Engineer: The target is a lipocalin family protein from Hymenobacter.

Target sequence: MKRFSLLLLSLSLLATACKKDPSKPDPSLEGRWNSRSTTGYNYNAAGQLLSQDSIADVSFYMVITPDSLNYYDIMNGNSWGRHKYSRQGNTLQYSRAKCTITKLSEHTLSLRFQDVDRVPNTPYSEWEDNYSR

Starting nanobody, numbered sequentially along the chain: QVQLQESGGGLVQAGGSLRLSCAASGTIFRIYEMGWYRQAPGKEREFVATINRFDFITYADSVKGRFTISRDNAKNTVYLQMNSLKPEDTAVYYCAVKAPSGGFGTYWGQGTQVTVSS

The two are predicted to dock like this:
Amino acid sequence: MKRFSLLLLSLSLLATACKKDPSKPDPSLEGRWNSRSTTGYNYNAAGQLLSQDSIADVSFYMVITPDSLNYYDIMNGNSWGRHKYSRQGNTLQYSRAKCTITKLSEHTLSLRFQDVDRVPNTPYSEWEDNYSR
Amino acid sequence: QVQLQESGGGLVQAGGSLRLSCAASGTIFRIYEMGWYRQAPGKEREFVATINRFDFITYADSVKGRFTISRDNAKNTVYLQMNSLKPEDTAVYYCAVKAPSGGFGTYWGQGTQVTVSS
């Protein structure tokens, strides 16, 4: 019988399950990002966090292209600035600023701005802008 | 670009008061922090006071209790009320603005002279 031929045909059909693609791309930085909030971090001179506050801010959106960041007023569409940027890992450098991507998902972006002009041994603040799409 | 215009400086006798103003204009986006620094002849620029958009305020120890920083968000303006002025407060006072939404960094005004006579 014959058992040989039928078994061989049956087994070949079980190998073709198409599962999750391992090449799923990382979330893209590019696109439109709508402002949601800003978080402020206030430190003492020793670098210990003194306070943290958040404020809702839905007044603008940002459009990121391969080579620029563009800010727009949500109510009237007026441009608030267009800036070339470069990216190295989670660091963005543009205009007179440097910031860190602290969160990037399909729907969420957070950018934390570094105080490159910080006066040593004084209290200081950092800010984080939070976006969605 | 952000432009800063300081005003309110001048000559005053020790013990007197002045109020400085700094209005931000130009391509203004969101201001996170506004502040005042000063520089006396032959000295380095020093921190005086800052206020951020969460109303967190910091003063230099030398001015605490005498100076008060405040802001008017509708006008993008920061103020420095200076009371009980001393000759040691004589300096050029500079406005500084941080507008880091979009990462514009720190902007400086041209300065306003404050002279406190004995």

Analyst: All structures and binding outcomes here are computed predictions, not assay measurements.

Engineer: The binder's Phe56, in CDR2, rests against the target's Asn42 and Leu50. What does Phe56Ile do?

Analyst: Predicted binding is greatly reduced, so the mutation is dropped. The mutant cannot be placed reliably on the target. A short, branched side chain may be a poor substitute for a flat ring here.

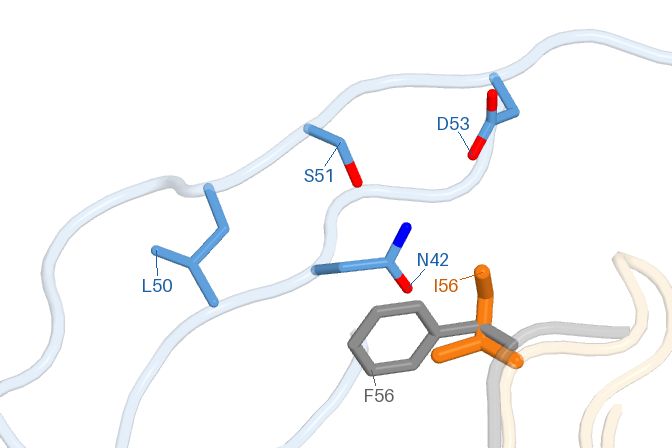
Phe56Ile, with the old side chain gray, the new one orange, and target residues Asn42, Leu50, Ser51 and Asp53 blue. Only one of the repeated predictions is pictured each time, with dashes for its possible hydrogen bonds; the text follows the consensus of the predictions, so the two can differ.

Engineer: In CDR1, Phe29 touches the target's Phe60, Tyr71 and Trp80. How does Phe29Met fare?

Analyst: Predicted binding is unchanged, and the starting design stays. Methionine keeps only Trp80, suggesting that this position can do without the other aromatic contacts.

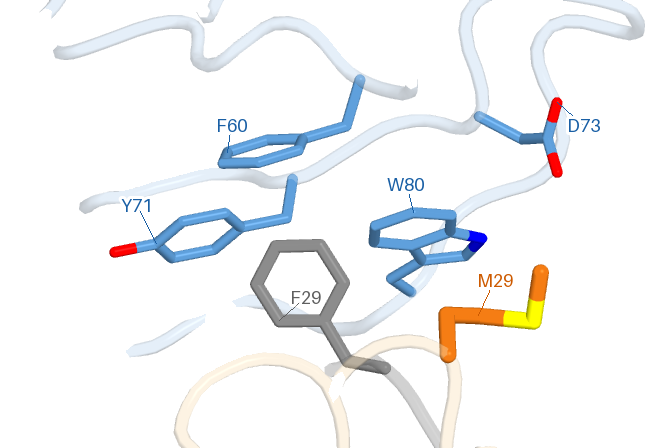
Phe29Met beside target Phe60, Tyr71 and Trp80.

Engineer: What about Tyr32Asp in CDR1 with Pro100Val, Phe104Trp and Thr106Ser in CDR3?

Analyst: On the target, Thr38, Trp127 and Asp129 meet the original tyrosine, Phe113 the proline, His83 the phenylalanine, and Arg96 and Asp117 the threonine. The mutant comes out behind in the prediction and is set aside. Its Trp104 reaches the target's Ala97, Phe113 and Trp127, but its Asp32 loses the hydrogen bond to target Asp129. That loss may contribute, though no mutation is isolated.

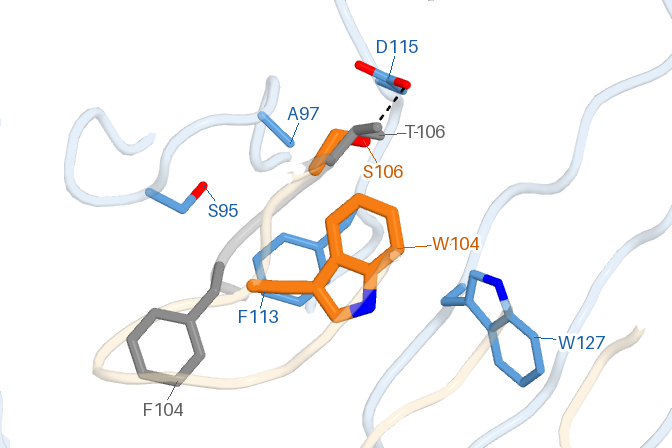
Phe104Trp and Thr106Ser near target Phe113, Asp115 and Trp127, with the old binder overlaid on the new pose.

Engineer: Suppose Phe29Tyr and Phe56Tyr add hydroxyls to the rings facing the target's Trp80 cluster and its Asn42 and Leu50.

Analyst: Predicted binding is improved, making this the best design so far. Tyr29 keeps target Trp80, Tyr56 keeps target Asn42, and the binder's framework Tyr37 gains target Val119. Neither hydroxyl shows a hydrogen bond, so the contacts leave the gain largely unexplained.

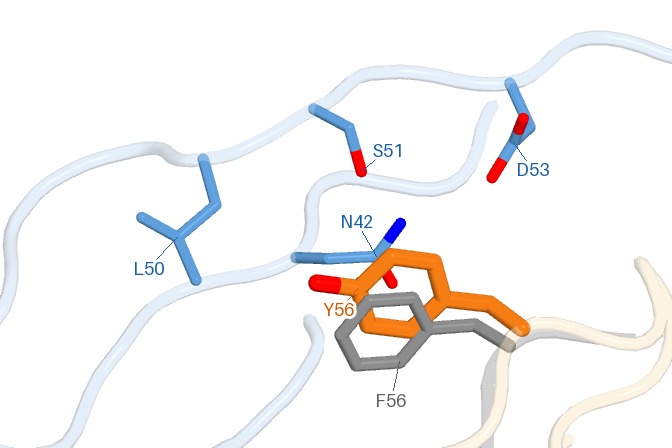
Phe56Tyr beside target Asn42, Leu50 and Ser51.

Engineer: Ser101 in CDR3 only grazes the target's His83. What happens with Ser101Lys?

Analyst: The prediction is level with the best design so far, and serine stays. The lysine lies near the target's Arg96, another positive charge, and apparently finds no useful partner.

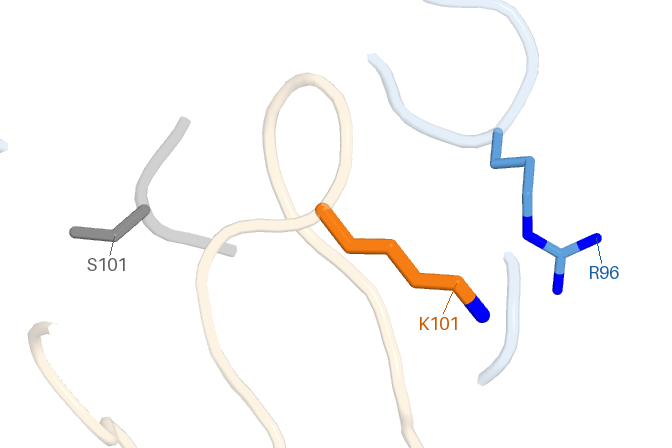
Ser101Lys near target Arg96, with the old binder overlaid on the new pose.

Engineer: The binder's Thr106 now hydrogen-bonds to target Asp115. And Thr106Arg?

Analyst: Predicted binding is unchanged, so it is not adopted. Arginine forms salt bridges with the target's Asp115 and Asp117, but the cost of stripping water from those charges may cancel the benefit.

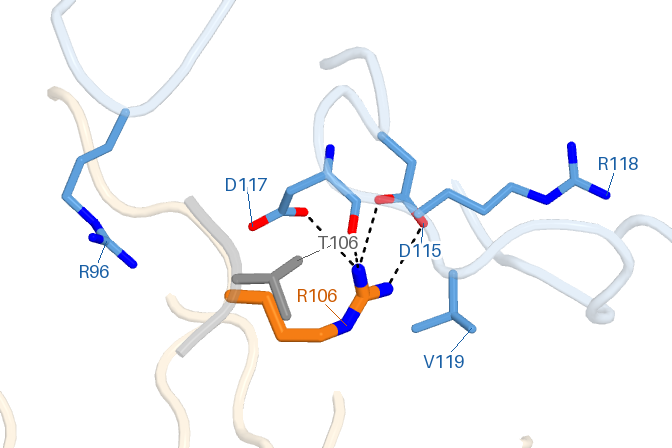
Thr106Arg among target Arg96, Asp115 and Asp117.

Engineer: The binder's Tyr56 touches target Asn42, while its Pro100 now has no consistent partner. What of Tyr56Phe with Pro100Leu?

Analyst: Predicted binding is reduced, and neither is kept. Phe56 regains target Leu50 and Leu100 reaches target Tyr71, but the binder's Arg30 loses its bonds to the target's Thr38 and Asp129. Either the missing hydroxyl or the loss of proline's rigidity could be responsible.

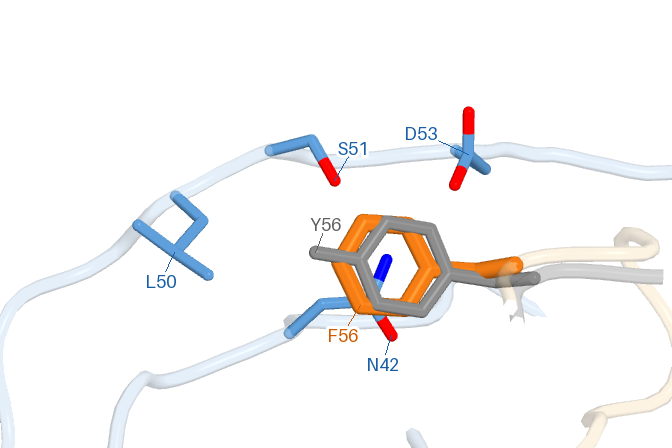
Tyr56Phe beside target Asn42 and Leu50.

Engineer: The binder's Tyr32 leans on target Trp127 and hydrogen-bonds to Asp129, and Gly102 in CDR3 brushes target His83. How do Tyr32Lys and Gly102Tyr do together?

Analyst: They come out behind in the prediction and are dropped. Lys32 forms a salt bridge with target Asp129, and the backbone of Tyr102 bonds to target His83. Perhaps a charge pair cannot replace the ring at 32, although the bulk at 102 could also matter.

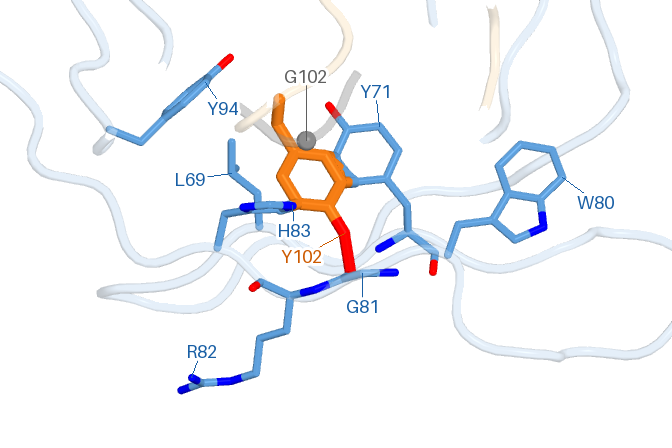
Gly102Tyr near target Tyr71, Trp80 and His83.

Engineer: Consider Arg30Asn in CDR1 and Thr58Leu in CDR2, together with Ser101Lys and Gly102Asp.

Analyst: Beforehand, Arg30 pairs with the target's Asp57 and Asp129 and touches its Thr38, Phe60 and Trp80. Thr58 meets target Pro123, while Ser101 and Gly102 skim target His83. This mutant comes out ahead in the prediction, and all four mutations carry forward.

Lys101 now lies against the target's Phe60, Tyr71 and Phe113, makes backbone hydrogen bonds with His83 and Tyr94, and forms a salt bridge with Asp129. Leu58 adds target Leu50, and Asn30 keeps only target Trp80. Since Ser101Lys alone changes little, removing Arg30 plausibly frees Asp129 for the lysine.

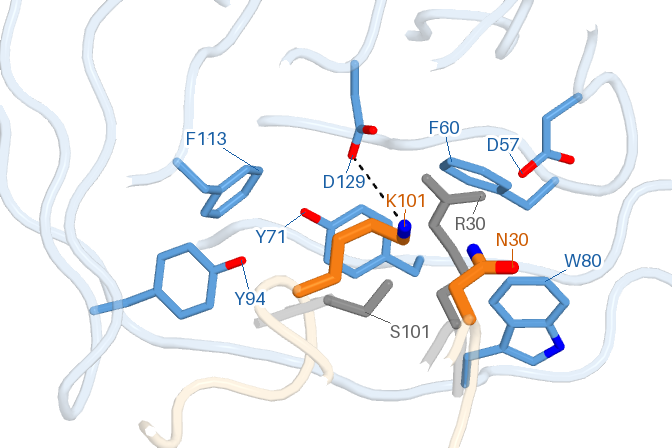
Arg30Asn and Ser101Lys among target Asp57, Phe60, Tyr71, Phe113 and Asp129.

Engineer: What follows from Tyr29Ile, Phe54Asn, Lys98Asn and Thr106Asn?

Analyst: Tyr29 starts out touching target Trp80 and His83. Phe54, in CDR2, spans target strand residues Thr38 to Gly40 and Asp53 to Ile55. In CDR3, Lys98 pairs with target Asp115, and Thr106 grazes target Val116 and Asp117. Predicted binding is reduced, so the set is discarded. Asn54 touches only target Asp53, and Asn98 lacks the salt bridge. Several losses may add up.

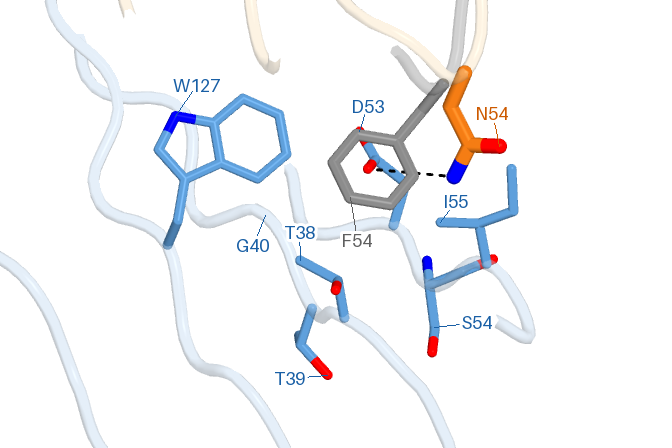
Phe54Asn near target Thr38, Asp53 and Ile55.

Engineer: And Tyr29Arg alone, replacing the ring that touches target Trp80 and hydrogen-bonds to His83?

Analyst: It falls behind in the prediction, and tyrosine stays. Arginine retains Trp80 but loses the His83 bond. With phenylalanine and methionine comparable earlier, this site seems to prefer an uncharged side chain.

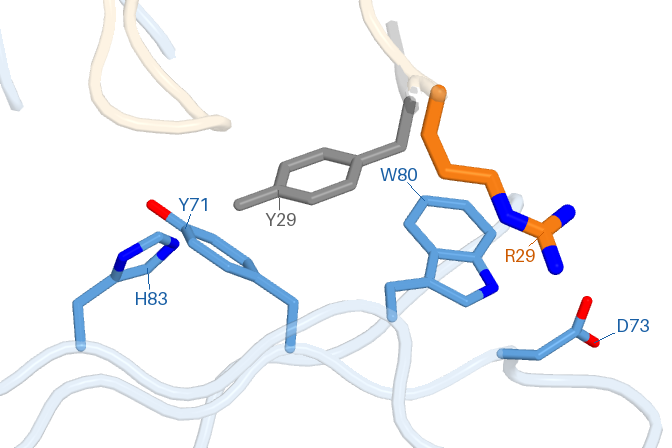
Tyr29Arg beside target Trp80 and His83.

Engineer: The binder's Tyr32 contacts the target's Thr38, Trp127 and Asp129. What does Tyr32Arg give?

Analyst: A large reduction in predicted binding, so it is rejected. Arginine pairs with Asp129 but loses Thr38, and the binder's Pro100 leaves target Phe113 and Trp127. The tyrosine ring may support that neighboring packing.

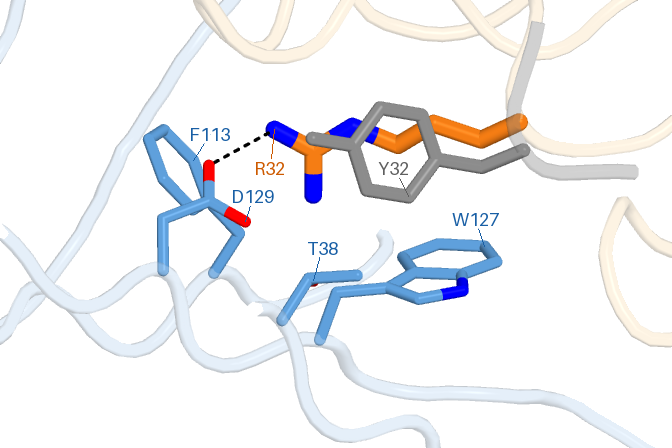
Tyr32Arg among target Thr38, Phe113, Trp127 and Asp129.

Engineer: What about Phe54Glu, where the ring spans the target strands carrying Thr38 and Asp53?

Analyst: Predicted binding is improved, and Glu54 joins the best design so far. It touches only the target's Asp53 and Ile55, while the binder's Tyr32 and Glu33 gain packing with target Asp129 and Trp127, respectively. An acid beside Asp53 is no obvious advantage, so the local contacts do not explain this. Nearby residues may simply settle better.

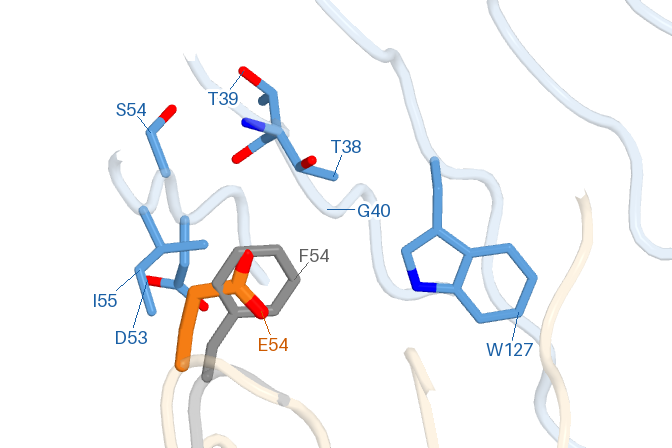
Phe54Glu near target Thr38, Asp53 and Ile55.

Engineer: With Glu54 present, Tyr32 still meets target Thr38, Trp127 and Asp129. How does Tyr32Arg fare in this setting?

Analyst: It comes out far behind in the prediction and is dropped again. The Asp129 salt bridge forms, but the binder's Pro100 loses the same contacts, strengthening the case for a supporting role of the ring.

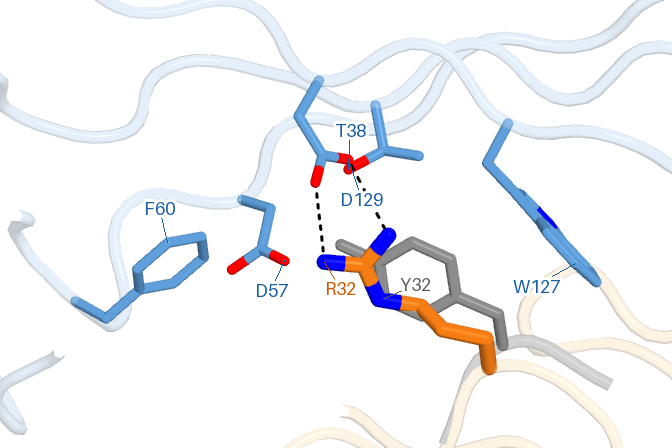
Tyr32Arg with target Thr38, Asp57, Trp127 and Asp129.

Engineer: Take Tyr29Phe, Glu33Gln, Glu54Phe and Asp102Leu together.

Analyst: Going in, Tyr29 touches target Trp80, Glu33 in CDR1 meets target Ser125 and Trp127, Glu54 meets target Asp53 and Ile55, and Asp102 brushes target His83. Predicted binding is reduced, and none is retained. Phe54 recovers its broad footprint, while Gln33 loses target Trp127. Undoing the favorable mutation at 54 probably contributes, but the others may too.

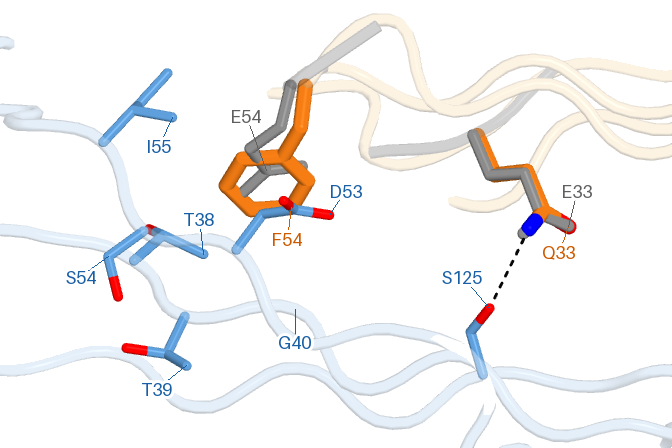
Glu54Phe and Glu33Gln with target Asp53, Ile55 and Ser125.

Engineer: The binder's Lys101 lies along target Phe60, Tyr71 and Phe113 and pairs with Asp129. What does Lys101Met do?

Analyst: Predicted binding is sharply reduced, so lysine stays. The binder shifts, and methionine touches target Trp80 instead. It offers a similar flexible chain without the charge, suggesting that the salt bridge anchors this arrangement.

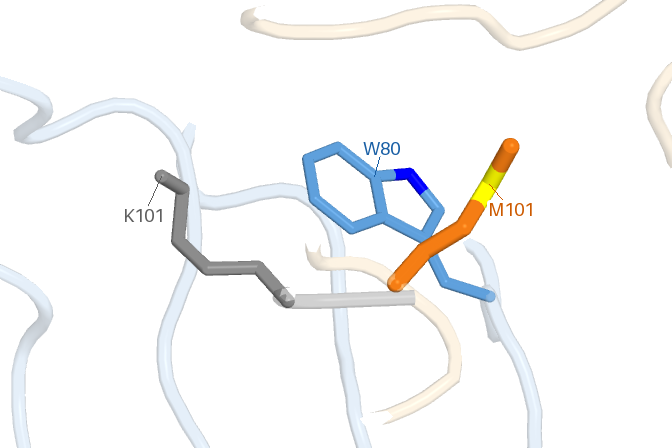
Lys101Met near target Trp80, with the old binder overlaid on the new pose.

Engineer: The binder's Tyr56 now rests on target Asn42 and Ser51. And Tyr56Asp?

Analyst: That mutant comes out behind in the prediction and is not kept. Aspartate sits against the target's Asp53, so charge repulsion probably compounds the loss of the ring.

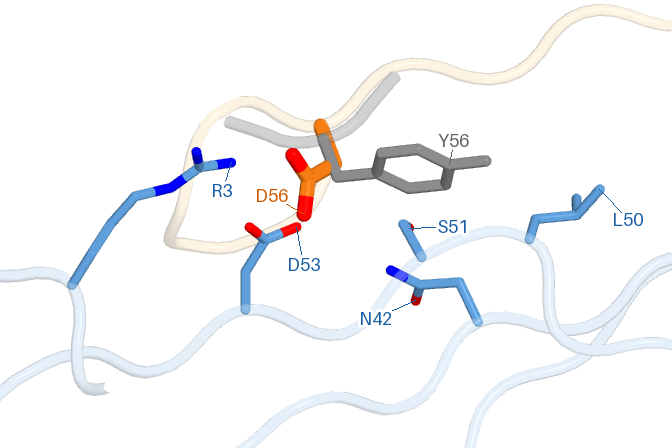
Tyr56Asp beside target Asn42, Ser51 and Asp53.

Engineer: Gly103 in CDR3 shares a backbone-to-backbone hydrogen bond with target Arg96. What about Gly103Trp?

Analyst: Predicted binding is greatly reduced, and glycine remains. Tryptophan touches Arg96 without that bond, and the binder's Lys101 loses target Tyr94 and Phe113. The bulk likely distorts the loop.

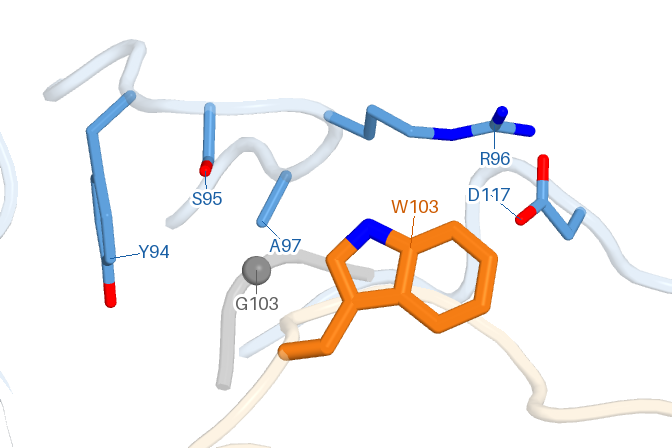
Gly103Trp near target Tyr94, Arg96 and Asp117.

Engineer: Which design is best overall?

Analyst: The one carrying Phe29Tyr, Arg30Asn, Phe54Glu, Phe56Tyr, Thr58Leu, Ser101Lys and Gly102Asp. It comes out far ahead of the start in the prediction, with a confidently modelled interface.

Final sequence: QVQLQESGGGLVQAGGSLRLSCAASGTIYNIYEMGWYRQAPGKEREFVATINREDYILYADSVKGRFTISRDNAKNTVYLQMNSLKPEDTAVYYCAVKAPKDGFGTYWGQGTQVTVSS

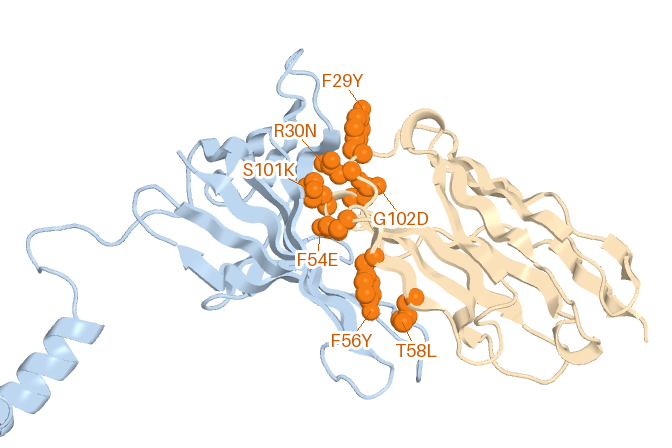
The final complex, with the target pale blue, the binder pale orange, and side chains that differ from the start as orange spheres.

Engineer: What does this target want from a binder?

Analyst: The predictions favor lysine at binder position 101, running past the target's Phe60, Tyr71 and Phe113 to Asp129, in the company of binder Asn30, Leu58 and Asp102. They favor tyrosine at 32 against target Trp127 and Asp129, and glycine at 103 against the backbone of target Arg96. They also prefer an aromatic ring at 56 by target Asn42, a sizeable uncharged residue at 29 by target Trp80, and glutamate over phenylalanine at 54.

In the binder, they disfavor arginine at 29 or 32, isoleucine or aspartate at 56, methionine at 101, and tryptophan at 103. Extra contacts or salt bridges alone do not reliably improve predicted binding.